# Mutating a minibinder against a bacterial RES domain-containing protein

Target sequence: MSLTLWRISKRKYADTAFSGEGARRVGGRWNSRGQGMVYTSGTLSLAALEVFVHMEVEDVATMLAGIRVDVPIEVEIDYLEVAQLPLNWRNIPAPSALAQMGDLWFRSGRTAILAVPSVVIPIEYNYLVNPSHPDFAKLTIESPQPFELDPRLWKV

Starting binder sequence: MRETREELARRQRRARREIIRLARRMVRAADRGDADRLDRLIARALRAAAPYTEYTRAALQTVGDLMRNGDYDANIADDFDYILDAGLPF

This is the structural model for those sequences.
């Protein structure tokens, strides 16, 4: 019962995509600044949707890279479910409670991976990865491979 | 709205240049302890960000708030450039 995760990044940043630097510097929906977690998705197609909805128009021609991660069955995963979230969890900007939940998990060191509902496809999961957790070393992170969003996505 | 994607991209590129220019001035204002000038420069940068998505604007707002409050590390002013260059969710 192994799991595959995907992260898409700009090619320029692909070699450090699992350092946690971006989330540490700026924060995100599920983390405050200073918490160097890594955001991944449960499928490449969800990762592509997540990138697409967040891209700026000036970045349309930017080269992307896809990074596959294999999670062995012995790596424990914590789950947050929609029922545990505030009603406004899909808001932009996100309610601060979400970052507090991600920070709590990250600081606890309980698991290397926390599954969270995707705002884009709420019945699917994105996966937060803690690169400082001992189980991180058990993940197989493949070399970045070129990834291209289908240009028809940019119609209209 | 009748703006094409190409027109929006040009507006974003102009905005990026302006925001980066302002960020360099923010560093100098912060180094001098000139809180009023820093505040005005941040406000200008956030207004210049109007062509960007709510995600990008929210991230820039967060950096601006931290700078105003003095709750940041030495690299925070570079985070305006980082947000605009990295561009992807984290």
């Amino acid at each position: 019962m192994s799991l595959t995760l995907w992260r898409i990044s700009k090619r320029k940043y692909a070699d450090t995509a699992f350092s946690g630097e971006g989330a540490r510097r700026v924060g995100g929906r599920w983390n405050s600044r200073g918490q160097g977690m890594v955001y991944t998705s449960g499928t490449l197609s969800l990762a592509a949707l997540e990138v697409f909805v967040h891209m700026e128009v000036e970045d349309v021609a930017t080269m992307l890279a896809g990074i596959r991660v294999d999670v062995p069955i012995e790596v424990e995963i914590d789950y947050l479910e929609v029922a545990q979230l505030p009603l406004n969890w899909r808001n932009i900007p996100a309610p601060s409670a979400l970052a507090q939940m991600g920070d709590l998990w990250f600081r606890s060191g309980r698991t290397a991976i926390l599954a969270v509902p995707s705002v884009v496809i709420p019945i699917e999961y994105n996966y937060l990865v803690n690169p400082s957790h001992p189980d991180f070393a058990k993940l197989t992170i493949e070399s970045p491979q070129p990834f291209e969003l289908d240009p028809r996505l940019w119609k209209v | 709205m009748r703006e094409t994607r190409e027109e929006l991209a040009r507006r974003q590129r102009r905005a990026r240049r302006e925001i980066i220019r302002l960020a360099r001035r923010m560093v100098r204002a912060a180094d001098r302890g000139d809180a009023d000038r820093l505040d005005r420069l941040i406000a200008r940068a956030l207004r210049a960000a109007a062509p960007y998505t709510e995600y990008t604007r929210a991230a820039l707002q967060t950096v601006g708030d931290l700078m105003r409050n003095g709750d940041y590390d030495a690299n925070i002013a570079d985070d305006f450039d980082y947000i605009l260059d990295a561009g992807l969710p984290f």

None of these binders was made or tested, so all structures and binding effects are predictions.

1. Binder Ala86 rests against target Tyr13, while Leu88 has no steady partner. What happens with Ala86 to Asp and Leu88 to His? Computed binding goes down, and the starting design remains the baseline. Asp86 still meets target Tyr13, and His88 reaches target His54. Placing a charge against the tyrosine ring may be costly, but either mutation could be responsible.

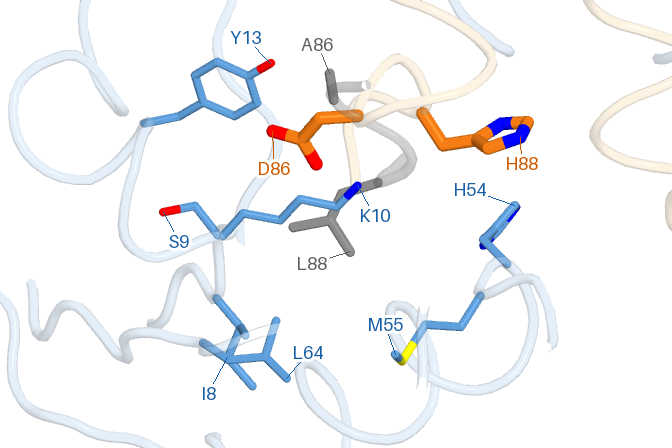
Ala86 to Asp and Leu88 to His near target Lys10, Tyr13 and His54, with old side chains gray, new ones orange and target residues blue. Here and below, any dashes link polar atoms that lie close in one sampled model; the text counts only contacts that most of the models share.

2. Binder Leu66 lies against target Arg33. How does Leu66 to Asn fare together with Leu88 to Pro, at the unengaged loop position? The pair is predicted to boost binding and becomes the baseline. Asn66 only grazes target Arg33, and Pro88 only grazes target His54. Binder Asp71 replaces Asp79 as the salt-bridge partner of Arg33, and binder Asp85 gains a bridge to target Lys10. Proline may steady the loop, though its share is not isolated.

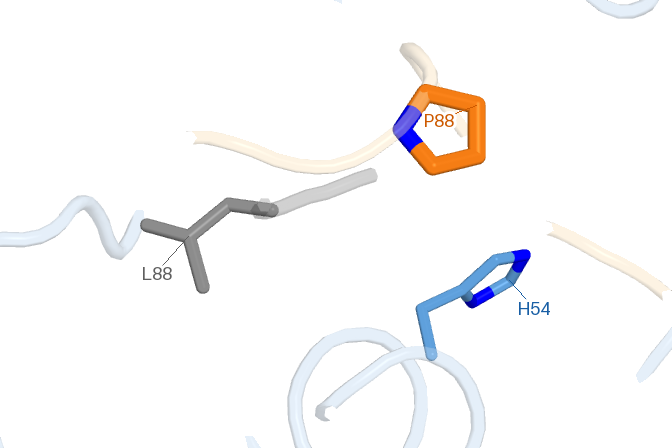
Leu88 to Pro beside target His54, with the old binder laid onto the new pose.

3. Binder Tyr72 brushes target Arg33, and Asp79 pairs with target Arg25 while touching Val26. What follows from Tyr72 to Ala and Asp79 to Glu? This version underperforms in silico and is dropped. Ala72 stays marginal, while Glu79 loses the salt bridge, as do binder Asp71 with target Arg33 and Asp85 with target Lys10. The longer acid may fit poorly, although removing the tyrosine could also matter.

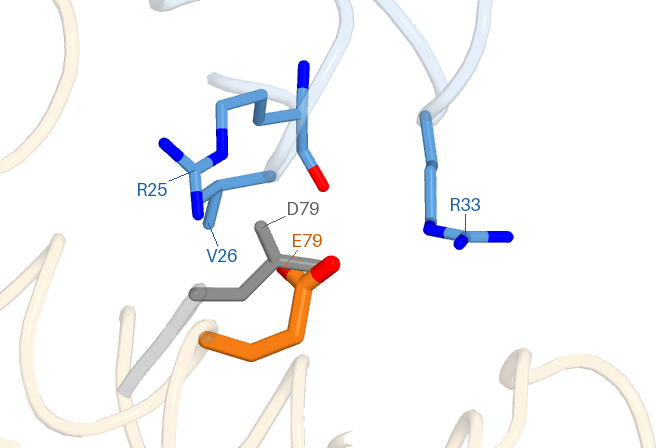
Asp79 to Glu near target Arg25, Val26 and Arg33.

4. Binder Tyr52 sits against target Glu56 and Glu58, hydrogen bonding to the latter. What does Tyr52 to Lys do? Computed binding goes up, and Lys52 joins the baseline. It keeps the contact with target Glu56 and forms a salt bridge with Glu58, which binder Arg13 now also touches. A positive charge probably suits this acidic patch better than a neutral ring.

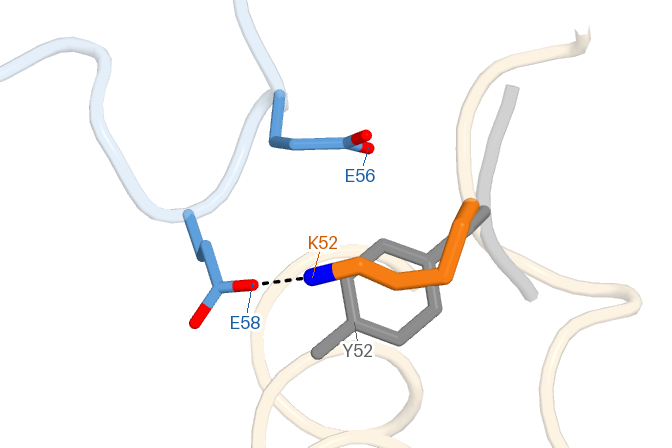
Tyr52 to Lys beside target Glu56 and Glu58.

5. Binder Lys52 bridges to target Glu58, and Ile83 leans on target Val26. What comes of Lys52 to Tyr with Ile83 to Val? The design is less likely to bind, by the model, so neither is kept. Tyr52 trades the salt bridge for a hydrogen bond, while Val83 still meets target Val26. Given step 4, the lost charge is the likelier cause.

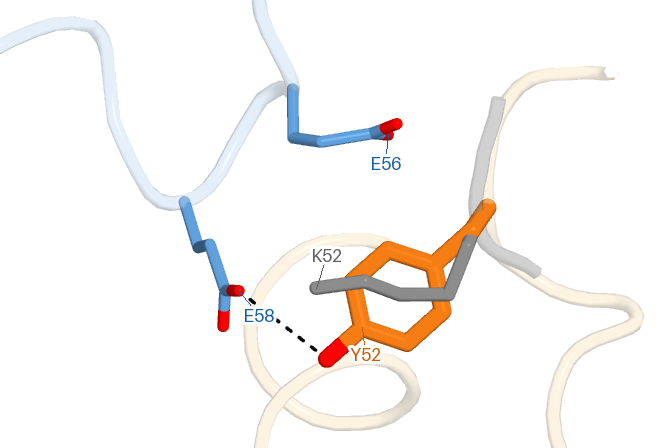
Lys52 to Tyr beside target Glu56 and Glu58.

6. Binder Pro88 makes only glancing contact with target His54. How does Pro88 to Ser fare? It is predicted to bind more weakly, and proline stays. Serine touches His54 just as lightly, but neighboring binder Pro89 loses target Gly27. A more flexible loop could explain the decline.

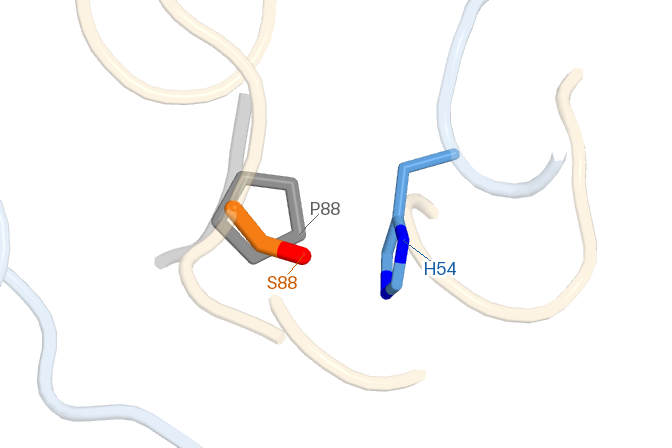
Pro88 to Ser beside target His54.

7. Binder Asp85 forms salt bridges with target Lys10 and Lys12 and a hydrogen bond with Tyr13. What is the effect of Asp85 to Ser? The mutation is predicted to diminish binding and is discarded. Only the hydrogen bond from the binder backbone to target Lys10 survives. Short, neutral serine apparently cannot replace a carboxylate that serves three partners.

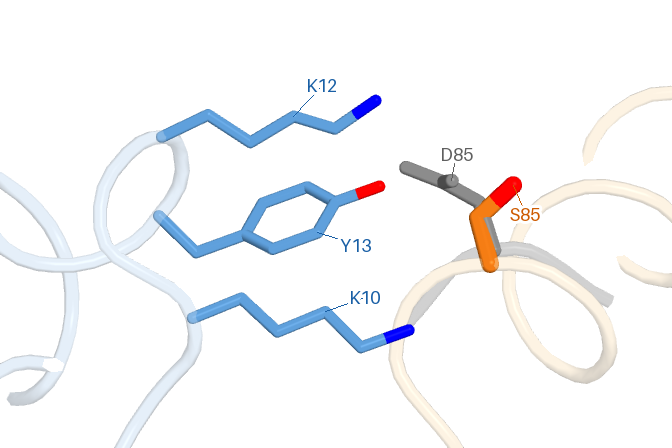
Asp85 to Ser near target Lys10, Lys12 and Tyr13.

8. Binder Lys52 pairs with target Glu58, and Asp71 with target Arg33. What happens with Lys52 to Leu and Asp71 to Glu? Computed binding goes down, leaving the baseline in place. Leu52 retains only its contact with target Glu56, and Glu71 scarcely reaches Arg33. Either lost bridge could matter, and new ones from binder Arg16 to target Glu58 and Asp59 do not appear to compensate.

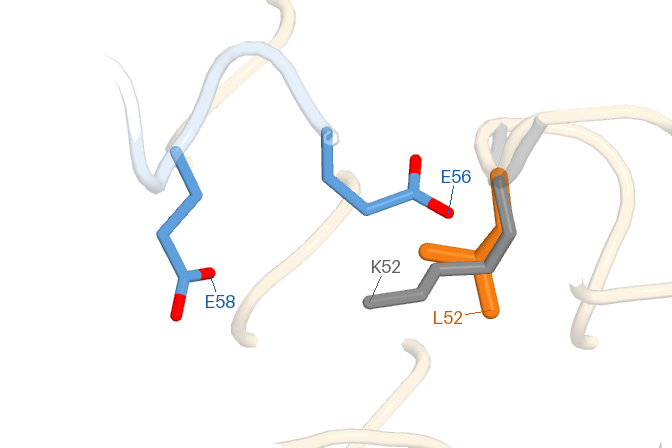
Lys52 to Leu beside target Glu56 and Glu58.

9. Binder Arg13 touches target Glu58, and binder Ala58 touches target Pro93. What do Arg13 to Gln and Ala58 to Ser bring? Predicted binding is about level, and the baseline stands. Gln13 keeps its contact, while Ser58 loosens from Pro93. Arg13 has no salt bridge to lose here, which may explain why its charge seems dispensable.

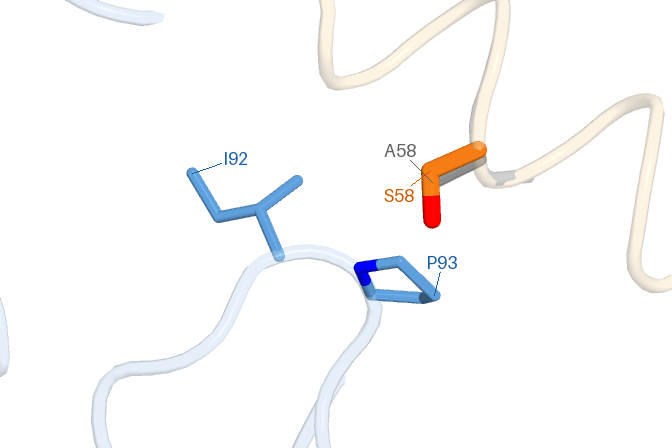
Ala58 to Ser near target Ile92 and Pro93.

10. Binder Ala23 has no steady target contact, and Ile83 meets target Val26. How do Ala23 to Leu and Ile83 to Val fare? Together they outperform the baseline in silico and are carried forward. Leu23 also lacks a steady target partner, while Val83 touches target Gly22 as well as Val26. Binder Phe80, Tyr82 and Pro88 settle against target Val26, Glu21 and His54, respectively. Valine may let its helix sit closer, or leucine may firm up the binder's fold; neither is tried alone.

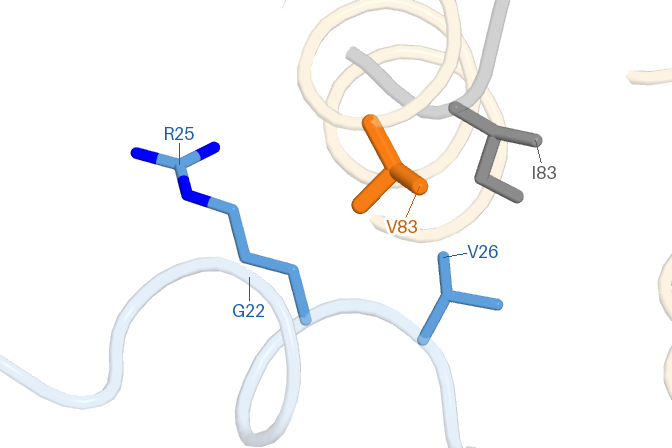
Ile83 to Val near target Gly22, Arg25 and Val26.

11. Binder Phe90 rests on target Glu50. What does Phe90 to Leu change? Computed binding hardly moves, so phenylalanine stays. Leu90 lies against target Val51 and His54 instead, and its backbone hydrogen bonds to target Arg7. The chain's end seems to have comparable ways of settling.

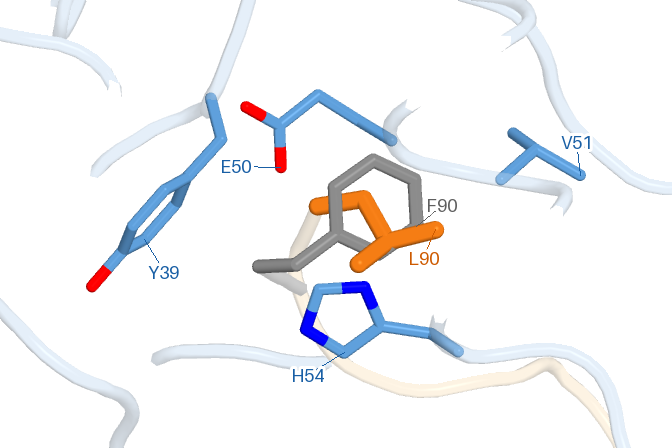
Phe90 to Leu near target Tyr39, Glu50, Val51 and His54.

12. Binder Ile76 contacts target Arg33, and Pro88 contacts target His54. What results from Ile76 to Val with Pro88 to Ser? The design performs about the same in silico and is not adopted. Both positions lose steady contact, and binder Asp71 takes over the Arg33 bridge from Asp79. The contacts do not explain why serine is tolerated here but not in step 6, so any benefit of proline may depend on context.

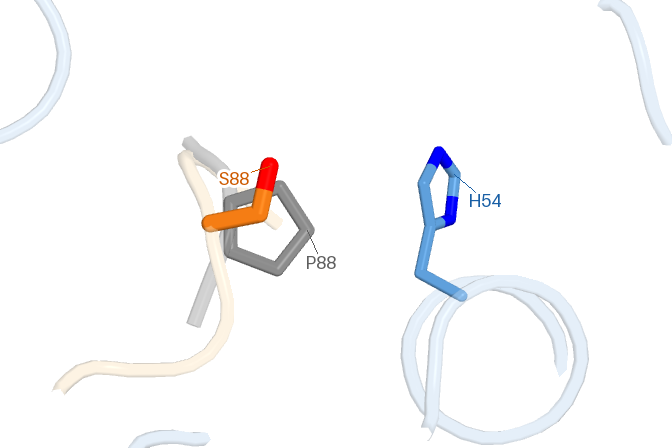
Pro88 to Ser beside target His54.

13. Binder Tyr82 lies against target Tyr13, Glu21 and Arg25. What about Tyr82 to Phe? By the model, binding is about as likely, and the baseline is unchanged. Phe82 loses target Glu21 but keeps the other two contacts, suggesting that the hydroxyl adds little.

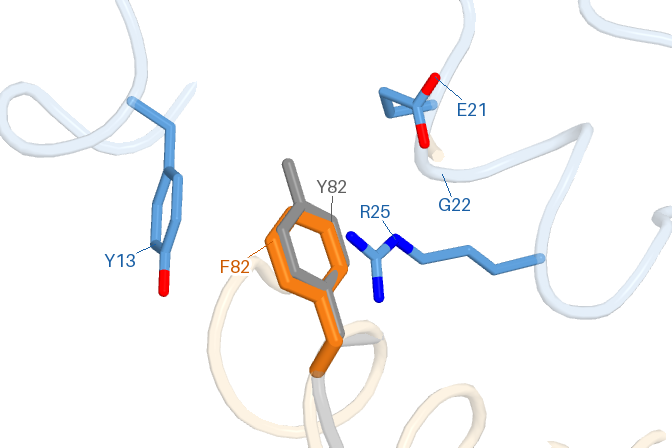
Tyr82 to Phe near target Tyr13, Glu21 and Arg25.

14. Binder Thr53 hydrogen bonds to target Glu56 through backbone and side chain, and binder Glu54 touches target Ile92. How do Thr53 to Ser and Glu54 to Asp fare? Predicted binding holds roughly steady, and neither is kept. Ser53 preserves both hydrogen bonds, probably because it retains a hydroxyl, and Asp54 still reaches Ile92. Binder Tyr55 loses its packing, perhaps offset by a new bridge from binder Lys52 to target Glu56.

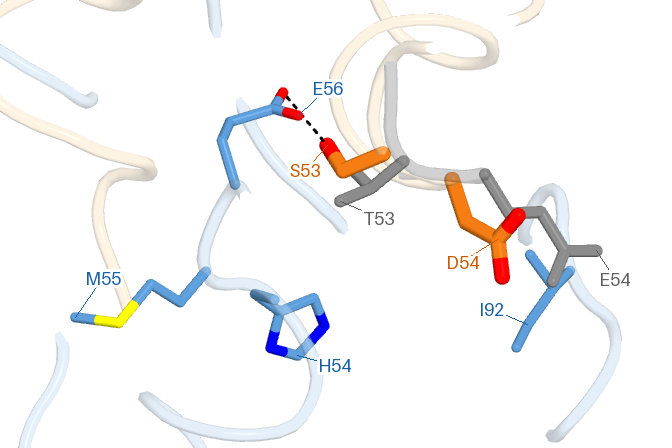
Thr53 to Ser and Glu54 to Asp near target His54, Glu56 and Ile92.

15. With binder Arg13 resting against target Glu58, what does Arg13 to Lys do? Computed binding stays much the same, and arginine remains. Lys13 keeps the contact and adds a backbone hydrogen bond to Glu58. As in step 9, the position seems to accept different long, polar side chains.

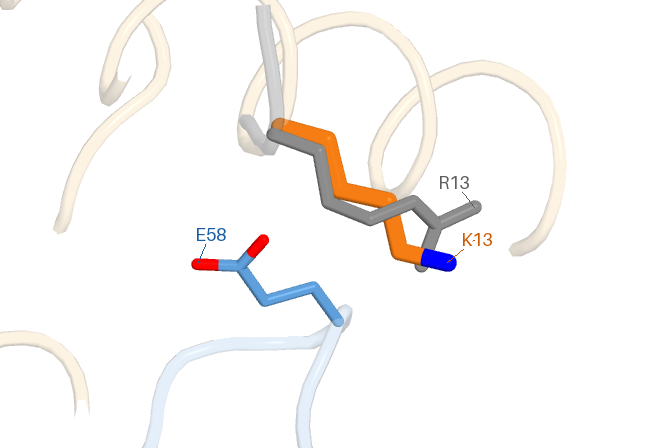
Arg13 to Lys beside target Glu58.

16. Binder Gln12 hydrogen bonds to target Glu56 and the backbone of Val57 and Glu58, while binder Ala58 touches target Pro93. What follows from Gln12 to Leu and Ala58 to Pro? The variant is predicted to bind more weakly and is set aside. Leu12 still touches target Val57 and Glu58 but cannot make those hydrogen bonds. Pro58 keeps its contact yet may distort its helix, as nearby binder Glu54 and Tyr55 lose packing. Either mutation could be the cause.

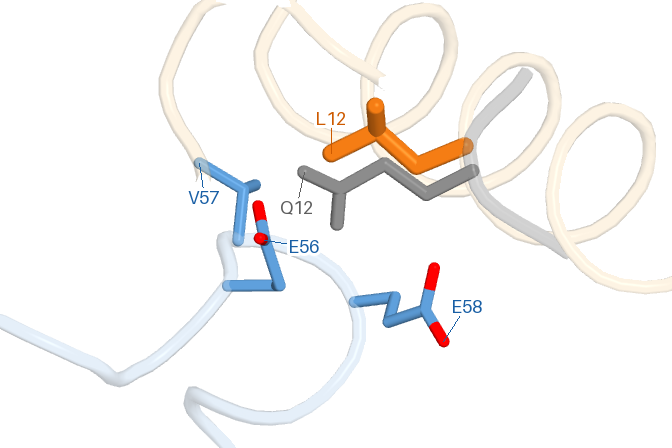
Gln12 to Leu near target Glu56, Val57 and Glu58.

17. Binder Gln12 makes those same hydrogen bonds, and Asp79 bridges to target Arg25 and Arg33. What happens with Gln12 to Lys and Asp79 to Trp? Computed binding goes down sharply, and the baseline is retained. Binder Lys12 gains a salt bridge to target Glu56 but loses the bonds to the target backbone. Trp79 lies against target Glu21 and Arg25 without either former bridge. Disturbing two polar anchors at once probably explains the large drop, though their shares are unknown.

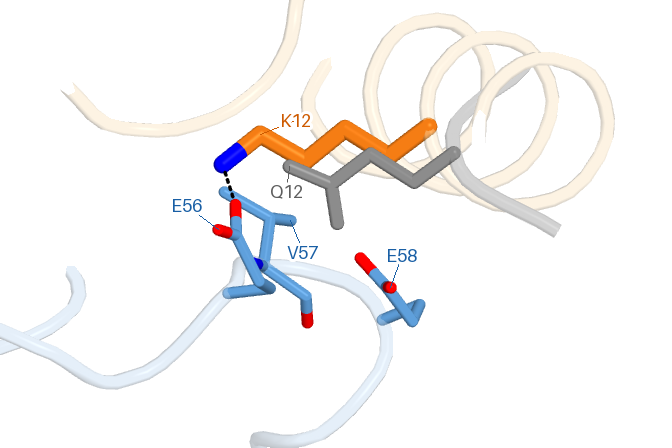
Gln12 to Lys near target Glu56, Val57 and Glu58.

The best design comes from step 10 and carries Ala23 to Leu, Tyr52 to Lys, Leu66 to Asn, Ile83 to Val and Leu88 to Pro. It far outperforms the starting design in silico, with a confidently predicted interface.

Final binder sequence: MRETREELARRQRRARREIIRLLRRMVRAADRGDADRLDRLIARALRAAAPKTEYTRAALQTVGDNMRNGDYDANIADDFDYVLDAGPPF

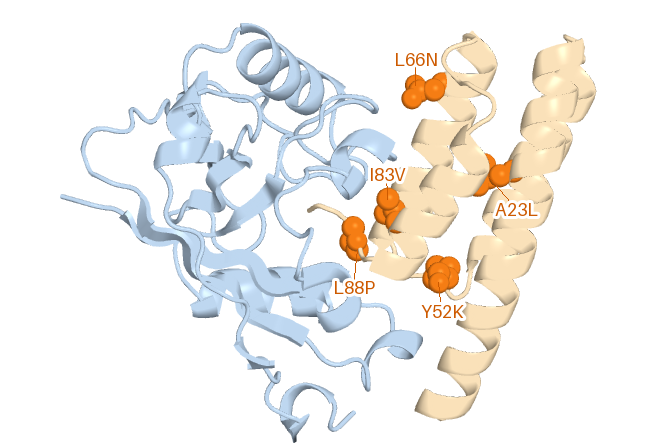
The whole final complex, with the target pale blue, the binder pale orange and side chains that differ from the start as orange spheres.

The predictions favor a binder that complements two oppositely charged regions of the target. Around target Glu56, Val57 and Glu58, they favor lysine at binder position 52, glutamine at 12 to hydrogen bond with the target backbone, and a small hydroxyl side chain at 53. On the basic side, they favor aspartate at binder position 85 for target Lys12 and Tyr13, and at 79 for target Arg25 and Arg33. The support is clearest for Lys52 and Asp85, which are examined through single mutations.

Modelled packing is served by an aromatic ring at binder position 82, valine at 83 against target Gly22 and Val26, and, in some contexts, proline at 88. Binder positions 13 and 90 appear more forgiving. The predictions argue against removing the charge at 52 or 85 and, on evidence from paired mutations only, against replacing Gln12, enlarging Asp79, or putting an acid at 86 or proline at 58.